A glutamate on a helix of the target, a bacterial WGR domain-containing protein, marks the site for this nanobody. The binding effects described here, like the structures, are computed estimates that only experiments could confirm.

Target sequence: MAYLEYRDEQSEKFWQINIEGCSHTVTFGRIGTKGQSKTKTFASAEKCEKDAAKLIQSKKAKGYVAPGETPQTKAPAESLLATTLSAA

Starting nanobody: EVQLVESGGGVVQPGGSLRLSCVASRISSSMYLMAWYRQTPGNQRDWLATIMKFGTTVYADSVKGRFTVSRDNAKNTVYLQMNSLRPEDTALYYCRDESSRYWGQGTLVTVSS

The two are predicted to dock like this:
């Protein structure tokens, strides 16, 4: 399963994909709601993965991000800097 | 108990290569969607690549052609091969199990003369 969010001044949306066997189920909607789910079944697990990859790439290109990934809004930078310097 | 451990980070000269590993010793999920991220000072984590259970891959445009993700399902391990490294690749690199939302602890890569 992968869970992504998109946020701008007017939108707070989520998108989630769960892959099971030869099927994937996409769930999407406004953050905080149940959303809508759609399941698509493929002839093979490999075909299911290829379709899922296209969907993930499309969402990433539109600015959907995992929680904690770089968003369009400013992030708390000081925590990352401290962690990186400590790890050096 | 679920545990993700990144390794293979270190100091390397520009133009060099490194191979990172991510090992899961126990998994609450199938490890179906595994991803690599990196984080630079002052920024959030940037997605780099995803690899699926049967080897299907997706890459961020910023790393296409230089980075290759692969996996060994028998070892519960995912790899990131990084070639032609540049100073801007200096970051803390994370492995993530996207289906269970686990983050690894990170491994530091420093690209410096």
């Amino acid at each position: 399963m992968a869970y992504l969010e998109y946020r701008d001044e007017q939108s707070e949306k989520f998108w989630q994909i769960n892959i099971e066997g030869c099927s994937h189920t996409v769930t999407f909607g406004r953050i905080g709601t149940k959303g809508q789910s759609k399941t698509k079944t493929f002839a093979s697990a490999e075909k299911c993965e290829k379709d899922a990859a296209k969907l993930i790439q499309s969402k990433k290109a539109k600015g959907y991000v995992a929680p904690g990934e770089t968003p369009q809004t400013k992030a708390p930078a000081e925590s990352l800097l401290a962690t990186t310097l400590s790890a050096a | 108990e679920v545990q993700l451990v990144e390794s293979g980070g270190g100091v390397v000269q520009p133009g060099g290569s490194l191979r990172l590993s991510c090992v899961a010793s126990r998994i609450s999920s199938s490890m179906y969607l595994m991803a690599w991220y990196r984080q630079t000072p002052g920024n959030q984590r940037d997605w780099l690549a995803t690899i699926m259970k049967f080897g299907t891959t997706v890459y961020a445009d910023s790393v296409k052609g230089r980075f290759t993700v692969s996996r060994d399902n028998a070892k519960n391990t995912v790899y990131l091969q990084m070639n032609s490294l540049r100073p801007e690749d200096t970051a803390l690199y994370y492995c993530r199990d996207e289906s269970s939302r686990y983050w690894g602890q990170g491994t530091l890569v420093t690209v410096s003369s």

Numbering is sequential along each chain, not by an antibody scheme. That glutamate, Glu49, initially hydrogen-bonds with the binder's Tyr32 in CDR1 and with CDR2. CDR3 meets the target's N-terminus, and the framework reaches a loop around target Glu69. Each mutant is compared with the baseline, the best design so far.

## Tyr33 and His54

Mutating leucine 33 to tyrosine in CDR1 and phenylalanine 54 to histidine in CDR2 is predicted to be deleterious. Tyr33 adds contacts with target Ile17 and Ile56, while His54 gains a hydrogen bond to target Glu49 but leaves Ala45. The pose shifts, and the added contacts do not explain the decline.

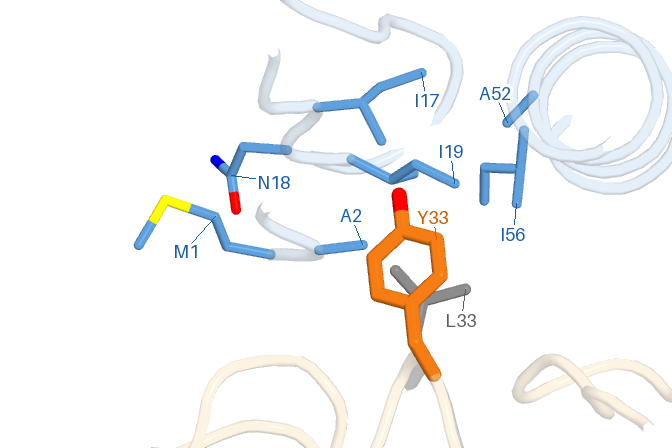
Leucine 33 to tyrosine near target Ile17, Ile19 and Ile56, with the old side chain gray, the new one orange and target residues blue. These views use one predicted model apiece and draw its polar contacts as dashes; only those that persist from model to model count as bonds in the text.

## Asp54 and Ala58

The mutant with phenylalanine 54 to aspartate and valine 58 to alanine, both in CDR2, scores far below the baseline. In a different pose, Asp54 trades target Ala45 and Glu49 for a salt bridge with Lys50, and Ala58 loses target Ala53. The ion pair apparently cannot replace nonpolar packing along the helix.

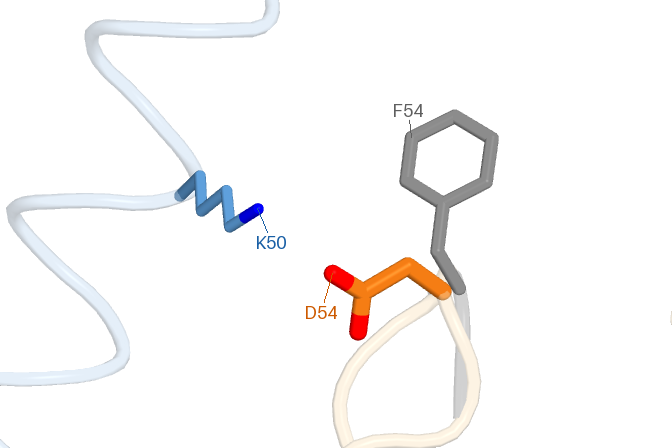
Phenylalanine 54 to aspartate by target Lys50, with the old binder laid onto the new pose.

## Trp52 and Arg53

Changing methionine 52 to tryptophan and lysine 53 to arginine in CDR2 is predicted to strongly destabilize the complex. Met52 normally rests against target Glu49, Ala52 and Ala53, where an indole may be too bulky. The mutant cannot be placed reliably, so its contacts are unknown.

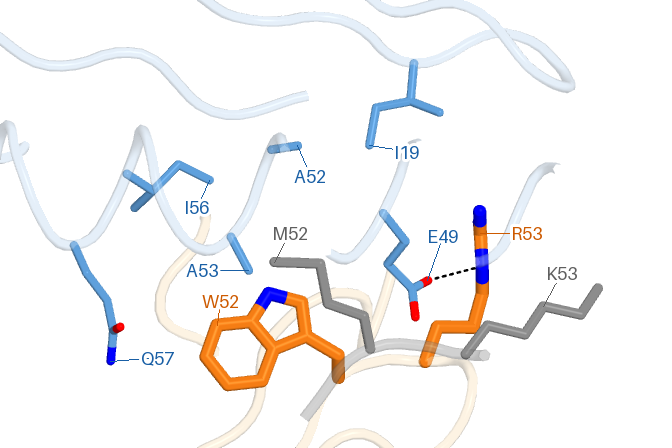
Methionine 52 to tryptophan and lysine 53 to arginine near target Glu49, Ala52 and Ala53.

## Asn32 and Ala58

Tyrosine 32 to asparagine, with valine 58 to alanine, is computed to be highly unfavorable. Asn32 keeps neither the tyrosine's packing on target Ile19 and Glu49 nor its hydrogen bond, and Ala58 only grazes the helix in the shifted pose. Both side chains are probably too short.

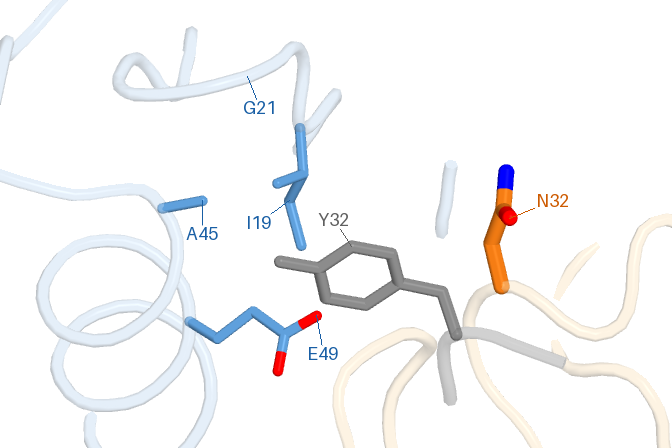
Tyrosine 32 to asparagine near target Ile19 and Glu49.

## Ile56 and Lys96

Threonine 56 to isoleucine in CDR2 and arginine 96 to lysine in CDR3 together score well below the baseline. The new isoleucine packs against target Glu49 and Lys50 but has no hydroxyl to bond with Glu49, a plausible cost. Arg96 has little target contact for lysine to lose.

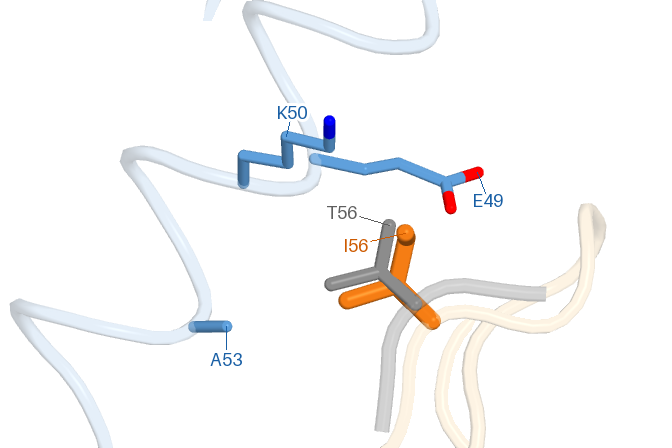
Threonine 56 to isoleucine beside target Glu49, Lys50 and Ala53.

## Glu53 and Lys96

Combining lysine 53 to glutamate with arginine 96 to lysine is predicted to be strongly deleterious. Glu53 keeps the backbone hydrogen bond to target Glu49, Lys96 makes no lasting contact, and the binder's Tyr32 lets go of Glu49. Extra negative charge near that carboxylate may contribute.

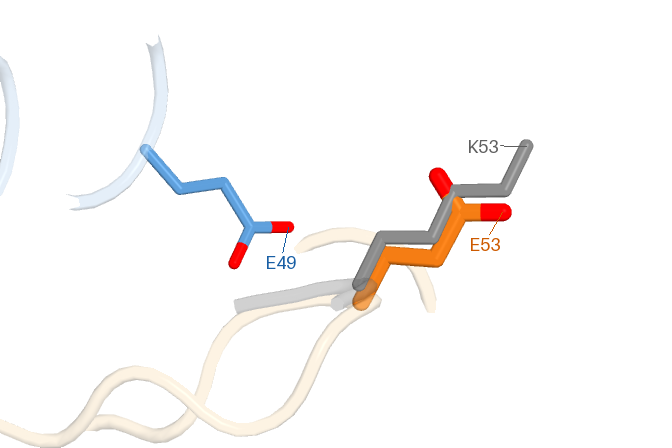
Lysine 53 to glutamate beside target Glu49.

## Leu54 and Ile58

Phenylalanine 54 to leucine, paired with valine 58 to isoleucine, is predicted to stabilize the complex. Leu54 adds target Glu46 to its contacts with Ala45 and Glu49, and Ile58 extends to target Ile56. The pose shifts, and the backbone of binder Gly55 now bonds to Glu49. These aliphatic side chains seem to fit the helix better, though the credit cannot be divided. Both enter the baseline.

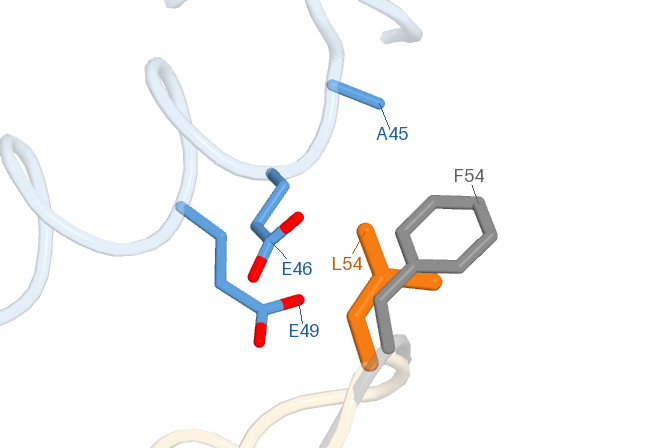
Phenylalanine 54 to leucine against target Ala45, Glu46 and Glu49.

## Arg33 and Phe54

With leucine 33 to arginine and leucine 54 back to phenylalanine, the mutant scores far below the new baseline. Phe54 meets the same residues as leucine. Arg33 swaps packing on target Met1 for a backbone hydrogen bond, and binder Tyr32 loses Glu49. A charge may be poorly suited to this nonpolar patch.

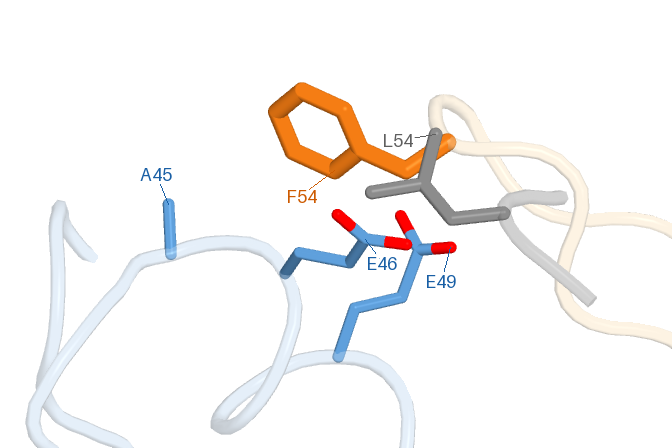
Leucine 54 to phenylalanine against target Ala45, Glu46 and Glu49.

## Asn54 and Gln59

The CDR2 mutations leucine 54 to asparagine and tyrosine 59 to glutamine are computed to be very unfavorable. Asn54 abandons target Ala45, Glu46 and Glu49 and only brushes Gln57, while position 59 stays marginal. Binder Leu33 also leaves the target's N-terminus, suggesting that the binder slips without a nonpolar anchor at 54.

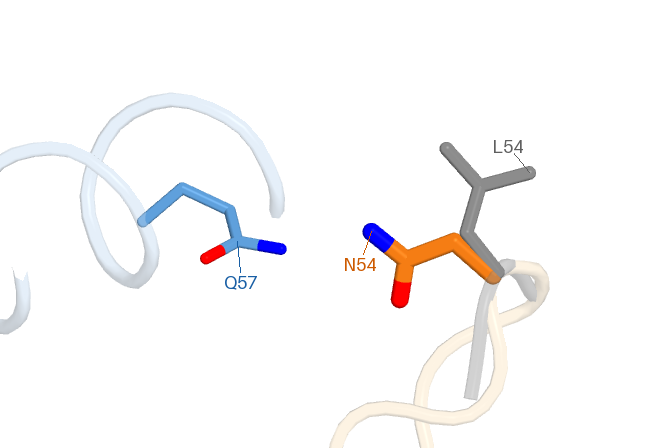
Leucine 54 to asparagine near target Gln57, with the old binder laid onto the new pose.

## Asp56 and Thr99

A large destabilization is predicted for threonine 56 to aspartate with serine 99 to threonine in CDR3. Asp56 forms a salt bridge with target Lys50, but replaces the hydroxyl bond to Glu49 with a nearby like charge, which probably repels. Thr99 still hydrogen-bonds to target Met1 but no longer packs against it.

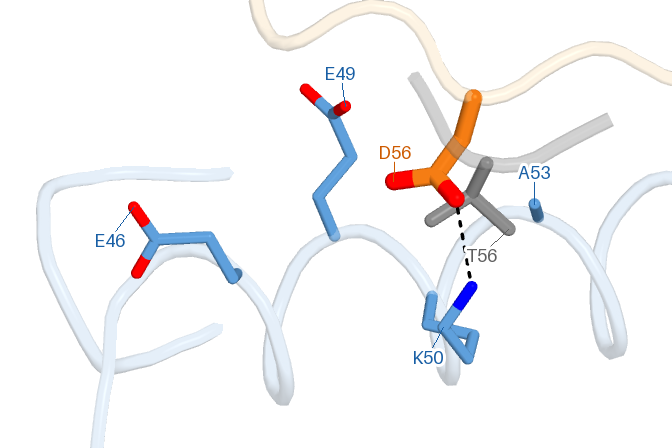
Threonine 56 to aspartate near target Glu49 and Lys50.

## Pro33 and Val54

Leucine 33 to proline plus leucine 54 to valine scores below the baseline. Pro33 loses target Ala2, Val54 loses target Ala45, and binder Tyr32 comes away from Ile19 and Glu49 as the pose shifts. The smaller side chains may underfill the interface.

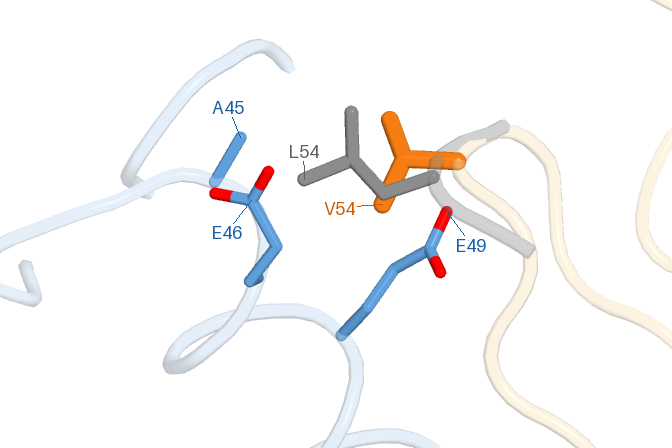
Leucine 54 to valine near target Ala45, Glu46 and Glu49.

## Val56 and Trp58

Mutating threonine 56 to valine and isoleucine 58 to tryptophan is predicted to be highly deleterious. Valine mimics threonine's shape but lacks its side-chain hydrogen bond to target Glu49. Trp58 reaches no new residues, and its bulk may drive the shift that pulls binder Leu33 off target Met1 and Ala2.

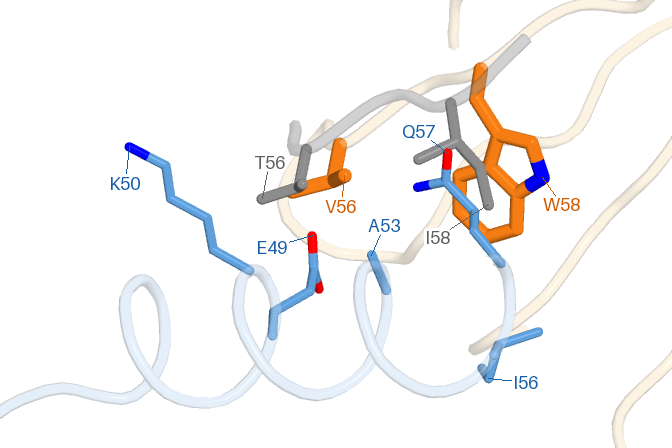
Threonine 56 to valine and isoleucine 58 to tryptophan along target Glu49, Ala53, Ile56 and Gln57.

## Ile33 and Leu52

Leucine 33 to isoleucine, together with methionine 52 to leucine, is predicted to be beneficial. Ile33 keeps target Met1 and Ala2 and adds Ile19 and Ile56, plausibly filling the nonpolar patch better. Leu52 gives up target Ala52 but retains Glu49 and Ala53, and binder Lys53 regains its backbone bond to Glu49. Neither mutation is tested alone, and both join the baseline.

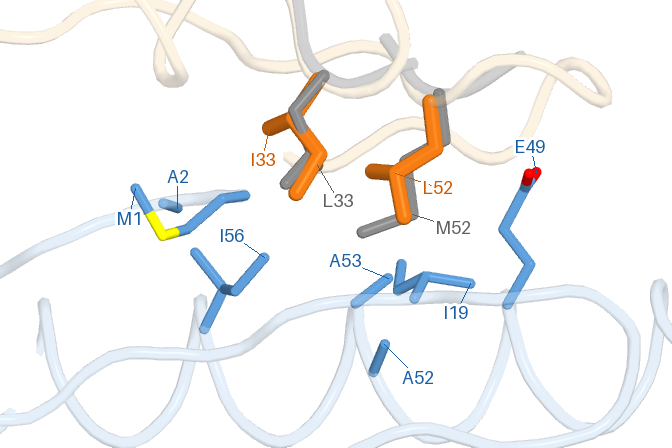
Leucine 33 to isoleucine and methionine 52 to leucine among target Met1, Ala2, Ile19, Glu49, Ala53 and Ile56.

## Thr58 and Leu99

The pairing of isoleucine 58 to threonine and serine 99 to leucine is computed to be strongly unfavorable. Leu99 preserves serine's contacts with target Met1, whereas the smaller, polar Thr58 no longer reaches target Ile56. That lost hydrophobic contact is a likely contributor.

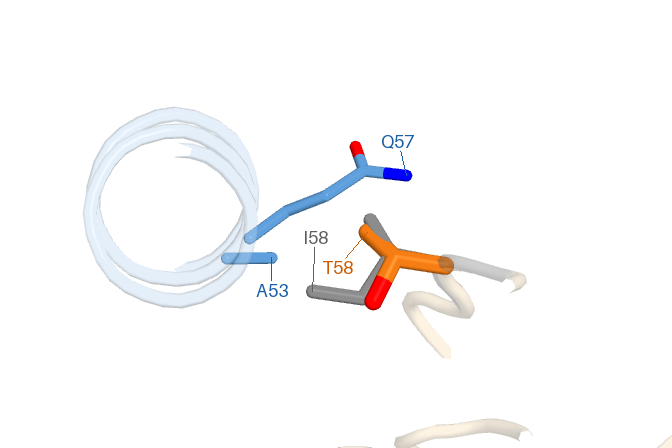
Isoleucine 58 to threonine by target Ala53 and Gln57, with the old binder laid onto the new pose.

## Val52 and Leu96

Leucine 52 to valine with arginine 96 to leucine scores far below the baseline. Val52 falls short of target Ala53, and the binder's Tyr32 and Lys53 lose their bonds to Glu49, so leucine's length may help seat both loops. Position 96 remains only in faint contact with target Ala66.

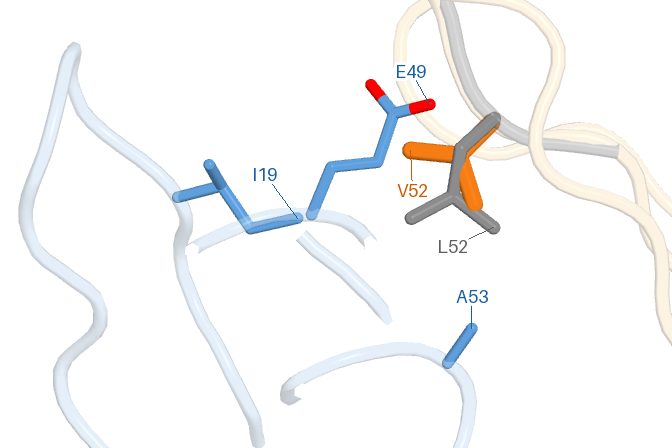
Leucine 52 to valine near target Glu49 and Ala53, with the old binder laid onto the new pose.

## Val56 and His58

Threonine 56 to valine and isoleucine 58 to histidine are jointly predicted to destabilize the complex markedly. Positions 55 and 56 lose their hydrogen bonds to target Glu49. His58 bonds to target Gln57 and touches Lys54 but leaves Ile56, an exchange that apparently does not compensate.

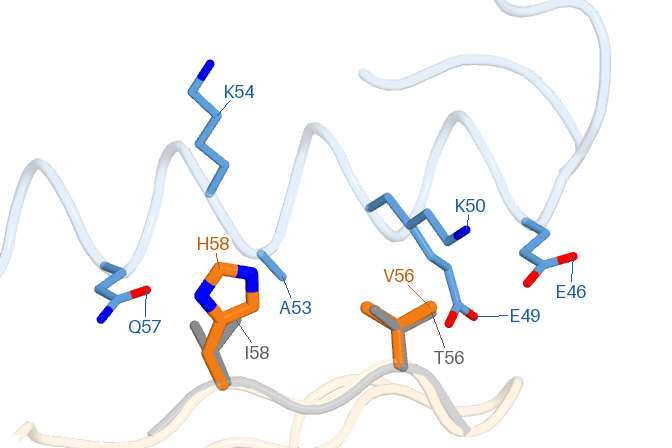
Threonine 56 to valine and isoleucine 58 to histidine near target Glu49, Lys54 and Gln57, with the old binder laid onto the new pose.

## What the target favors

The best design carries Ile33, Leu52, Leu54 and Ile58. It scores above the starting nanobody, with a confidently predicted interface.

Final nanobody: EVQLVESGGGVVQPGGSLRLSCVASRISSSMYIMAWYRQTPGNQRDWLATILKLGTTIYADSVKGRFTVSRDNAKNTVYLQMNSLRPEDTALYYCRDESSRYWGQGTLVTVSS

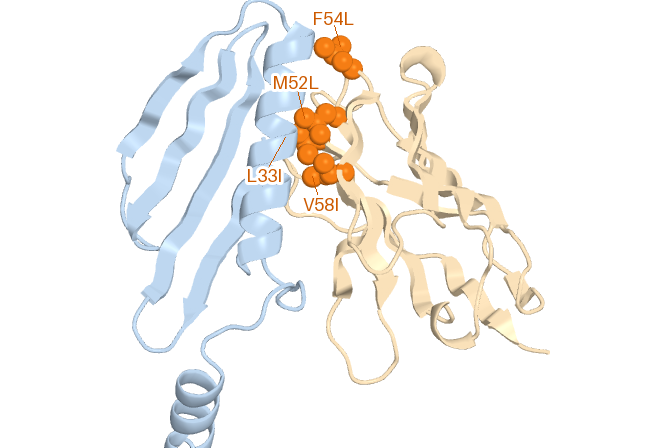
The whole final complex, with the target pale blue, the binder pale orange and side chains that differ from the start as orange spheres.

Because mutations come in pairs, preferences at single positions are inferences. The predictions favor surrounding target Glu49 with neutral hydrogen-bond donors: binder Tyr32, Thr56 and the backbone of residues 53 to 56. Around these they favor medium-sized aliphatic side chains, with Ile33 on the patch of target Met1, Ala2, Ile19 and Ile56, and Leu52, Leu54 and Ile58 along the helix. Binder Ser99 pairs with the backbone of target Met1, and Arg96 appears worth keeping despite its scant contact.

The predictions disfavor acidic residues at binder positions 53, 54 and 56, even when they pair with target Lys50. They also argue against removing the hydroxyl at 56, placing tryptophan at 52 or 58, and putting smaller or polar side chains at the aliphatic positions.